# Shaping a nanobody interface on an NAD(+) diphosphatase

## The target surface

The nanobody covered one face of a helix, a neighbouring strand and the adjoining loops of an NAD(+) diphosphatase from Acholeplasmataceae. All structures and binding outcomes described here came from computation, with no experimental measurement.

Target sequence: MKLLYCPTCGNKLSLKEIGDEGMIPYCQKCLKPWFDITYPTVIVLVVNENKEVLLLKQNEVTKDFYVLVAGYHQPGETLESTAIREVLEETGQVVNKFVYQKSFYYEKKDNIISGFIAYVKKQPFNQSLEVDELKWATIQEAKQLIKEGSIAYQMLELYI

Starting nanobody: QVQLVESGGGLVQAGASLRLSCAASGSTPDARPYINGWYRQAPGKQRELVAAIATPSRVTNYADSVKGRFTISRDRAKNMVYLQMNSLKPEDTAVYYCNFLWYINGEVHESWGQGTQVTVSS

Folding the sequences together gives this model.
């Protein structure tokens, strides 16, 4: 995302050549370049001791498919702590082991997404208000409930 | 190695309050993400999560059965975790365990306390 106004002082930014980076938005008042930003996010395939995977329904995101735990990094967190927090916050599950898998670039939102597989001991659900439904699914059920070709589906395939 | 010791359990009547404490000693990974949790286990039942708090965000989560009655908190400087239990019910009778999870080098590590008995009489 390219910035149009300085986040510090509100001046309109102008393009300035900054070394090897090329033409970068620059604040003449703050004497500071403002490079493009991309928000770090996570996606988490949560698996229990019975090899069931945790699916979410968020009608604001899609009405037709289930998705995985996902969310934005917050200041002061590592991506690991983001993944652990999102699982706890959205589902009430406590991660006791997890493995980074890979990153994804999500062009529609200009997000970098870090993918984790997280292992929990199955607990009763305790969803956040923004989650409409939580479900433990077998692998076969999940293949039918997650949109084929999605990043969530790719995360499922990495587990298989 | 992190060692956890619970205290504050006991026998109380329904409607009373208790405050459980969990002292952590040893090398605690203050700069790393972790979760502190309180679990409970009644006779003949599986251990269940009661409350958890994540670090650094301080996001909390509670079992439905205790929402509005129990509060988890932590004192990071003292390596203490607390569970304030208000409006206690006989169904809260259980052994309560403190749990500490932390992340080192791509692995989650875990410590459990010995448990403290809470008994709520009608």
């Amino acid at each position: 995302m390219k910035l149009l106004y300085c986040p510090t002082c509100g001046n309109k930014l102008s393009l300035k050549e900054i070394g090897d980076e090329g033409m970068i938005p620059y604040c003449q008042k703050c004497l500071k370049p403002w490079f493009d930003i991309t928000y770090p996010t996570v996606i988490v395939l949560v698996v229990n001791e019975n090899k069931e995977v945790l699916l979410l329904k968020q009608n604001e995101v899609t009405k037709d498919f289930y998705v995985l735990v996902a969310g934005y990094h917050q200041p002061g967190e590592t991506l690991e702590s983001t993944a652990i927090r999102e699982v706890l916050e959205e589902t009430g599950q406590v991660v006791n082991k997890f493995v980074y898998q890979k990153s994804f670039y999500y062009e529609k939102k200009d997000n970098i997404i870090s993918g984790f597989i997280a292992y929990v001991k199955k607990q009763p659900f305790n969803q956040s208000l923004e989650v409409d439904e939580l479900k433990w699914a077998t692998i076969q059920e999940a293949k039918q409930l997650i949109k084929e070709g999605s990043i969530a589906y790719q995360m499922l395939e990495l587990y298989i | 190695q992190v060692q956890l010791v619970e205290s504050g359990g006991g026998l109380v009547q329904a409607g009373a309050s208790l405050r459980l404490s969990c002292a952590a000693s040893g090398s605690t990974p203050d700069a790393r993400p972790y979760i502190n949790g309180w679990y409970r286990q009644a006779p003949g039942k599986q251990r269940e999560l009661v409350a958890a708090i994540a670090t650094p965000s301080r996001v909390t989560n509670y079992a439905d059965s205790v929402k509005g009655r129990f509060t988890i908190s932590r004192d990071r400087a003292k390596n203490m975790v607390y569970l304030q239990m208000n409006s206690l019910k006989p169904e809260d009778t259980a052994v309560y365990y403190c749990n500490f999870l932390w992340y080192i080098n791509g692995e989650v590590h875990e410590s459990w306390g010995q448990g403290t008995q809470v008994t709520v009489s009608s």

Numbering is sequential along each chain and follows no antibody scheme. The target helix presented nonpolar Ile84 and Leu88 among charged Glu80, Arg85 and Glu89, while the strand ran from Asn96 to Tyr100. Initially, binder Ile35 in CDR1 lay against target Ile84 and Val94, CDR2 followed the helix, and binder Tyr103 and Val108 in CDR3 met target Phe98. Each mutant was built from and compared with the reference, the best design up to that point.

## CDR1 and CDR2 along the helix

A54D/S57A/V59L/Y103L ranked lower than the starting design. Binder Ser57 and Val59 had rested on target Arg85, Val59 also on Glu89, and Tyr103 on Glu80 and Phe98. The mutant could not be placed reliably. Replacing Ala54 with a charged residue near target Leu88 may have been unfavourable, but no edit was isolated.

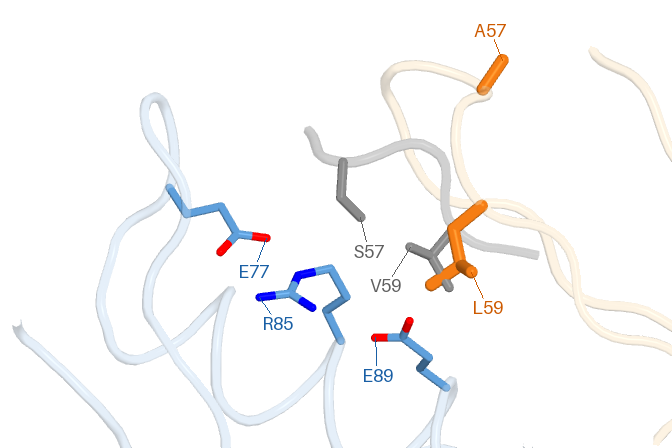
V59L and S57A near target Glu77, Arg85 and Glu89, with old side chains in gray, new ones in orange and target residues in blue. Dashes in these pictures mark polar contacts in a single prediction; some don't hold up in repeat predictions, and the text doesn't count them.

A52M also underperformed in silico. This CDR2 alanine had contacted target Leu88, and with methionine the binding orientation became uncertain, suggesting too little room for a long side chain.

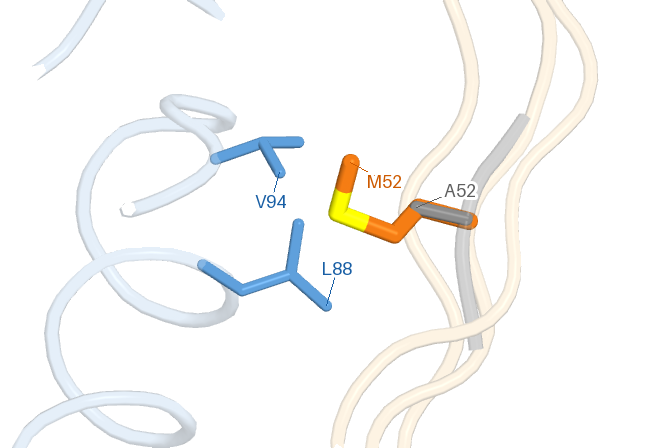
A52M, laid onto the earlier design's pose, beside target Leu88 and Val94.

Y34L/I35L ranked higher and became the reference. In CDR1, Tyr34 had lacked a consistent partner, whereas Leu34 reached target Ile84 and Phe98. Leu35 preserved the contacts with target Ile84 and Val94. Elsewhere, binder Asn61 gained a hydrogen bond to the target Gly92 backbone, while Val108 lost target Asn96 and Lys97. Better coverage of nonpolar surface plausibly explained the pair's advantage.

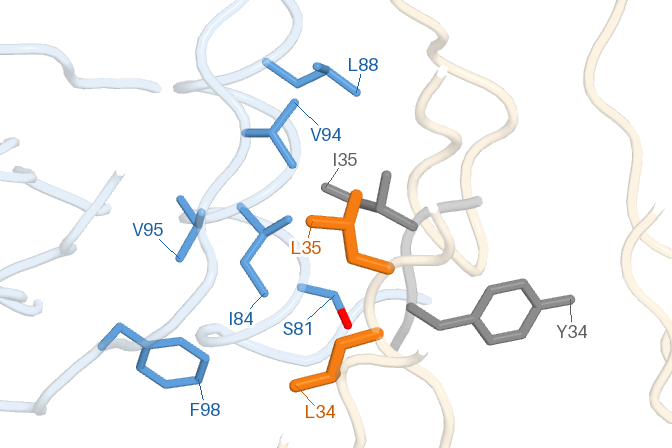
Y34L and I35L with target Ile84, Val94 and Phe98.

L34D/P56Q/S57N/E110S was expected to hurt binding severely and gave no dependable complex. It altered the CDR2 residues facing target Glu77 and Arg85, along with a marginal CDR3 contact. It also put a carboxylate where Leu34 had met target Ile84 and Phe98, a probable liability because burying an unpaired charge is costly.

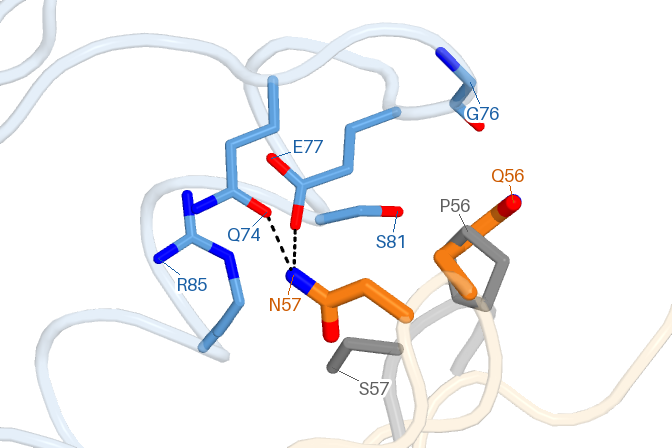
P56Q and S57N near target Glu77, Ser81 and Arg85.

P56D/S57M/T60I/N61P ranked far lower, again without a settled orientation. Binder Asn61 had hydrogen-bonded to target Asn126 and the Gly92 backbone, which a proline side chain cannot do. Aspartate at position 56 might also have repelled target Glu77, although these effects could not be separated.

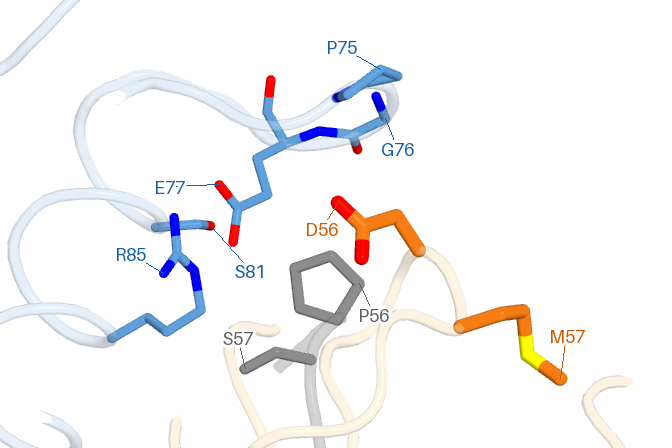
P56D and S57M near target Glu77, Ser81 and Arg85.

## CDR3 at the strand

V108N outperformed the reference in silico by a wide margin and was carried forward. Valine had contacted only target Phe98. Asparagine lay against both Lys97 and Phe98 and hydrogen-bonded to the Phe98 backbone. Strand edges can expose unpaired backbone groups, and satisfying one with an amide probably accounted for the gain.

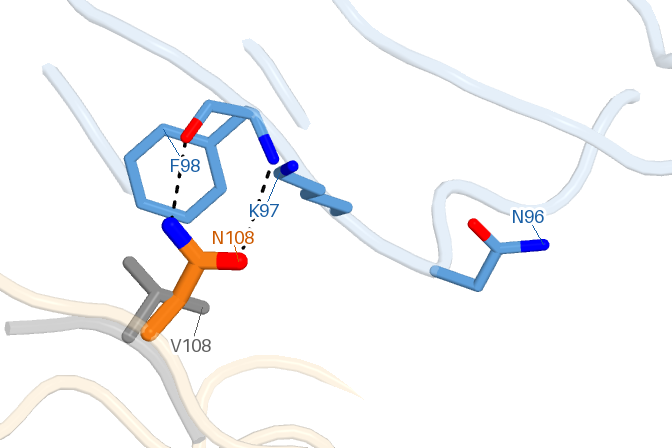
V108N beside target Asn96, Lys97 and Phe98.

R32Y/L101F/H109F/E110N was expected to help, and all four edits entered the reference. Binder Leu101 had touched target Val95 and Phe98, whereas Phe101 spanned Ile84, Val95, Asn96 and Lys97. Glu110 had only grazed target Asn96, but Asn110 hydrogen-bonded to its backbone. Tyr32 gave up arginine's contact with target Thr78, and position 109 remained unengaged. Binder Tyr103 also acquired a hydrogen bond to the target Tyr100 backbone, and Leu34 traded target Phe98 for Glu80. Broader packing and the added backbone bonds may both have contributed.

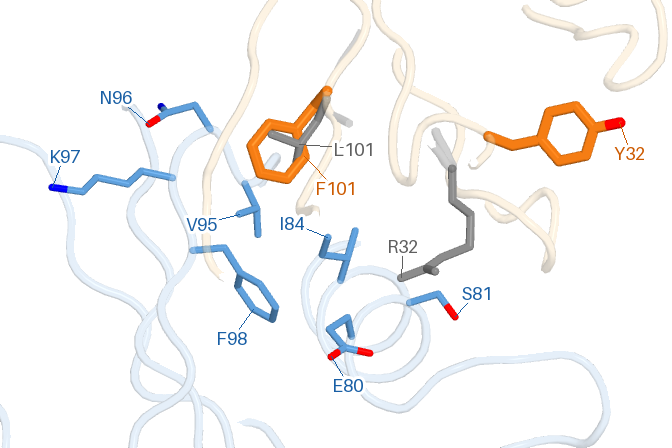
L101F and R32Y, with target residues including Ile84, Val95, Asn96 and Lys97.

## The helix face and adjoining loops

With I53L/P56F/V59F/N110I, the design ranked lower. In CDR2, Phe56 added target Ser81 to its Glu77 contact, Phe59 lost target Arg85, and Leu53 had no regular partner. Ile110 could not retain the hydrogen bond to the target Asn96 backbone. Binder Leu35 and Ala52 also lost target Val94, so the added bulk seemed to redistribute packing without improving it.

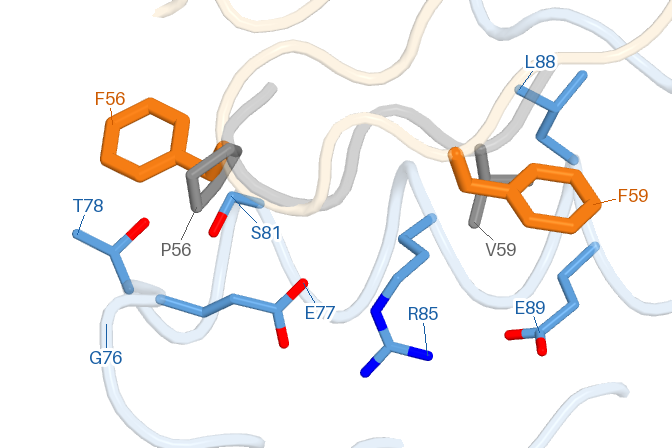
V59F and P56F along target Glu77, Ser81, Arg85, Leu88 and Glu89.

L34I/T55S/F101H/Y103L underperformed in silico. Binder His101 hydrogen-bonded to the target Val95 backbone but no longer reached Ile84 or Lys97. Leu103 kept tyrosine's packing partners without its bond to target Tyr100. Ile34 exchanged target Glu80 and Ser81 for Phe98, and position 55 stayed peripheral. The new hydrogen bond apparently did not offset the losses.

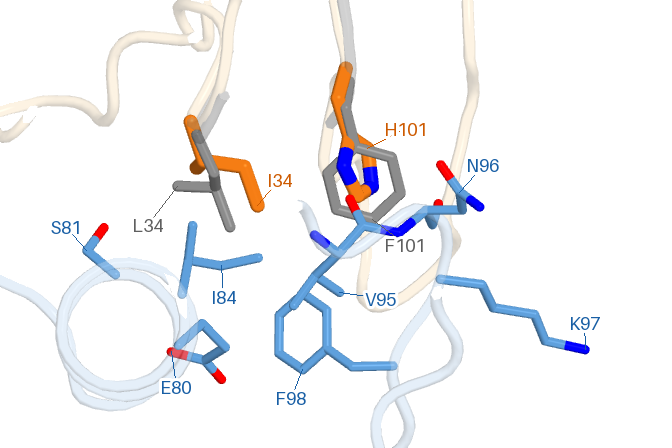
F101H and L34I with target Glu80, Ile84, Val95 and Phe98.

N61Y was expected to hurt. The CDR2 tyrosine still lay against target Leu88 and Gly92, but asparagine's hydrogen bonds to Asn126 and the Gly92 backbone disappeared. These target loops therefore appeared to suit a compact amide better than a large ring.

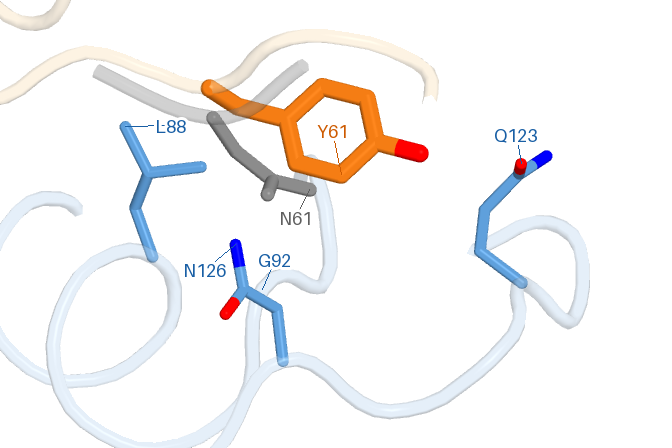
N61Y among target Leu88, Gly92, Gln123 and Asn126.

## Across the helix and strand

S57V/V59I/F101L/Y103R ranked far below the reference. Binder Leu101 retained only target Val95. Arg103 formed a salt bridge with target Glu80 but surrendered the Phe98 contact and the Tyr100 backbone bond. In CDR2, Val57 added target Gln74 and Glu77, while Ile59 kept valine's partners. Neither the charge pair nor the extra loop contacts seemed to compensate for reduced coverage of the strand.

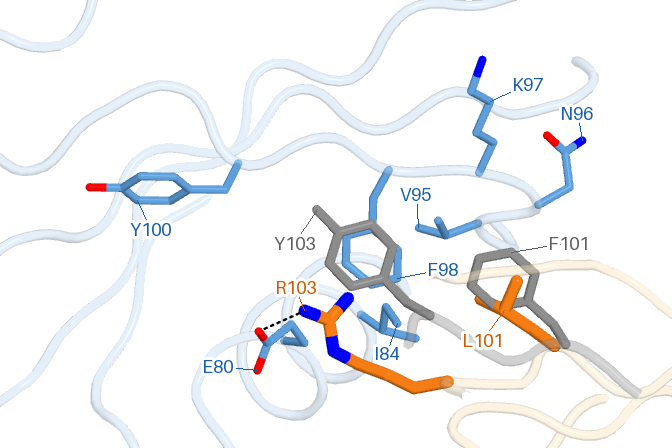
F101L and Y103R with target Glu80, Val95, Phe98 and Tyr100.

L34W/S57F/T60P/N110I underperformed badly in silico, and its placement on the target was unresolved. Tryptophan may have crowded the site that Leu34 occupied against target Glu80, Ser81 and Ile84. The extra bulk beside target Arg85, a proline constraining CDR2, or loss of the amide bonded to target Asn96 could equally have mattered.

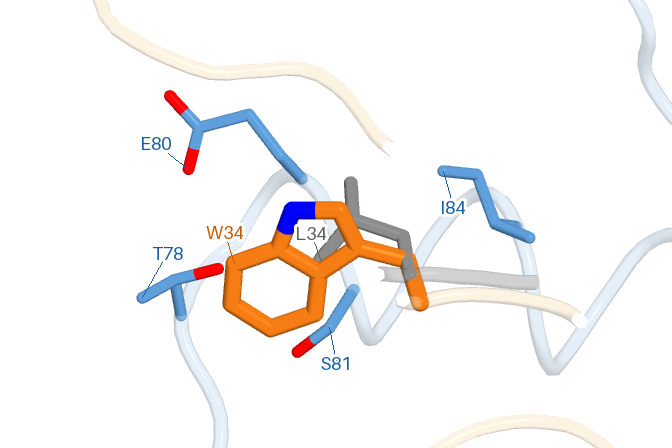
L34W near target Thr78, Glu80, Ser81 and Ile84.

For A52V/F101M/Y103F/N108Q, the ranking was lower. Binder Val52 added target Leu88, and Gln108 preserved the bond to the target Phe98 backbone. However, Met101 lost target Val95 and Lys97, and Phe103, lacking the hydroxyl, made no bond to target Tyr100. Binder Leu35 also withdrew from target Val94 and Val95. Several modest losses may have accumulated.

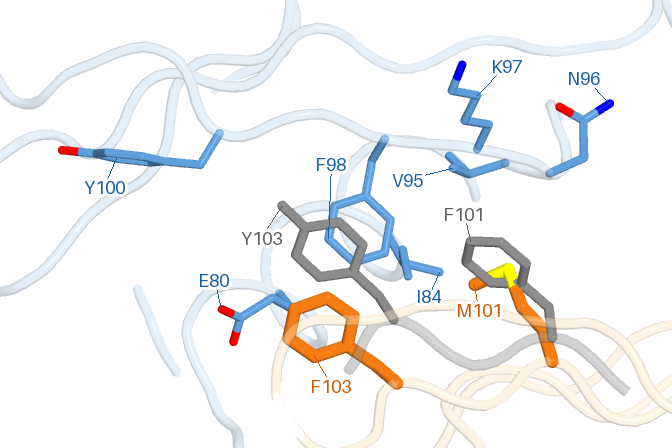
F101M and Y103F with target Ile84, Asn96, Phe98 and Tyr100.

S57T/N61S/F101L/Y103T was likewise expected to hurt. Binder Thr103 only brushed target Phe98, and Ser61 kept the hydrogen bond to target Asn126 while losing Gly92. Thr57 gained target Gln74 and Glu77, and Leu101 exchanged target Lys97 for Phe98. The shorter reach at binder positions 61 and 103 offered a likely explanation.

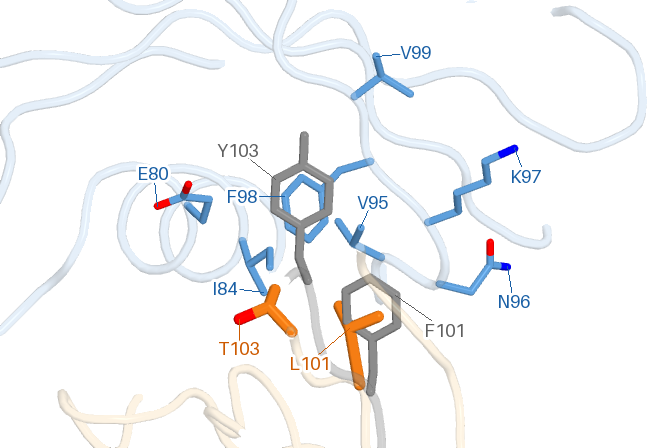
F101L and Y103T with target Glu80, Ile84, Val95 and Phe98.

## Around the rim

A54T/T60I ranked about level with the reference and was not retained. In CDR2, Thr54 made fuller contact with target Leu88 than alanine had, while Ile60 lost threonine's faint contact with it. Binder Ser57 gained a hydrogen bond to target Glu77, but Phe101 lost target Val95 and Tyr103 lost its backbone bond. These changes may have cancelled out.

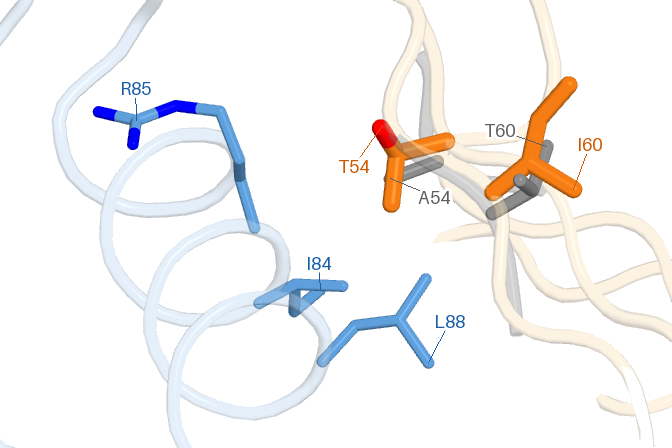
A54T and T60I beside target Ile84, Arg85 and Leu88.

Y103P underperformed in silico. Proline kept the contact with target Phe98 but reached neither Glu80 nor the Tyr100 backbone. This single edit supported a role for the CDR3 tyrosine, although proline might also have changed the loop's shape.

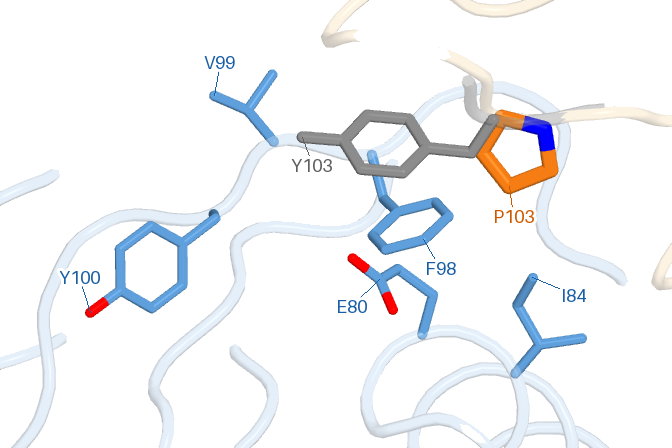
Y103P with target Glu80, Phe98 and Tyr100.

D30L left the ranking essentially unchanged and was not adopted. Neither side chain at this CDR1 position engaged the target consistently, which probably explained the tolerance of such different chemistry.

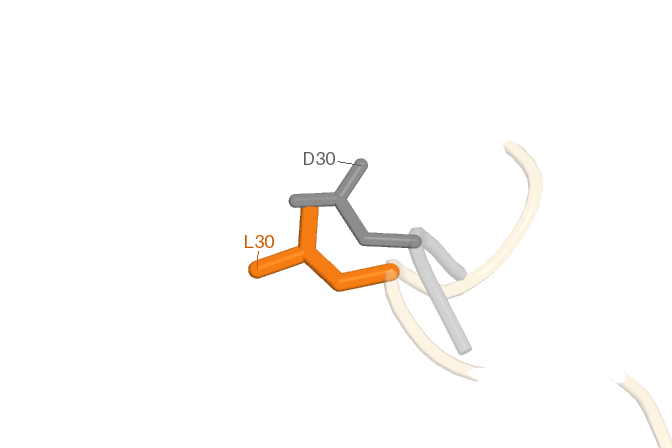
D30L, with no target residue close enough to be drawn.

## The assembled interface

The best design carried R32Y/Y34L/I35L/L101F/V108N/H109F/E110N. It ranked far higher than the starting nanobody, and its interface was predicted with confidence.

Final nanobody: QVQLVESGGGLVQAGASLRLSCAASGSTPDAYPLLNGWYRQAPGKQRELVAAIATPSRVTNYADSVKGRFTISRDRAKNMVYLQMNSLKPEDTAVYYCNFFWYINGENFNSWGQGTQVTVSS

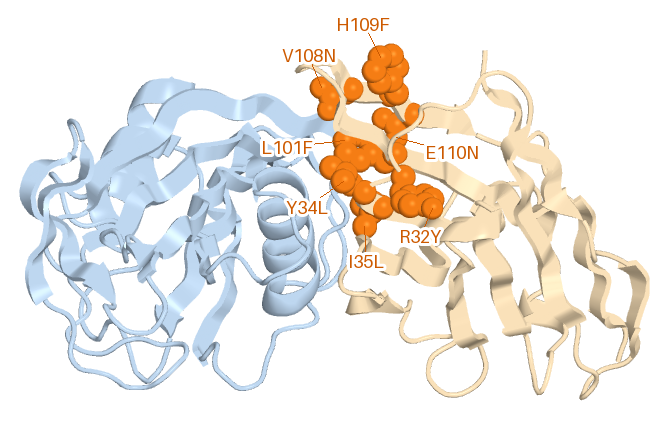
The whole final complex, with the target in pale blue, the binder in pale orange and side chains that differ from the start as orange spheres.

The predictions favoured a nonpolar centre bordered by hydrogen bonds to the target backbone. At the centre, binder Leu34, Leu35 and Phe101 together covered target Ile84, Val94 and Val95. Along the strand, binder Asn108, Asn110 and Tyr103 bonded to the backbones of target Phe98, Asn96 and Tyr100, respectively, while Asn61 engaged the target loops at Gly92 and Asn126. Single edits supported the amides at binder positions 61 and 108, tyrosine at 103 and a small residue at 52. The preferences at 34, 35, 101 and 110 rested on combined edits and were less certain.

Along the helix, the models favoured keeping the binder's compact Pro56, Ser57 and Val59. They argued against methionine at 52, tyrosine at 61 and proline at 103 and, more tentatively, against charge or great bulk at 34, smaller side chains at 101, and replacements at 103 or 110 that gave up a hydrogen bond to the strand.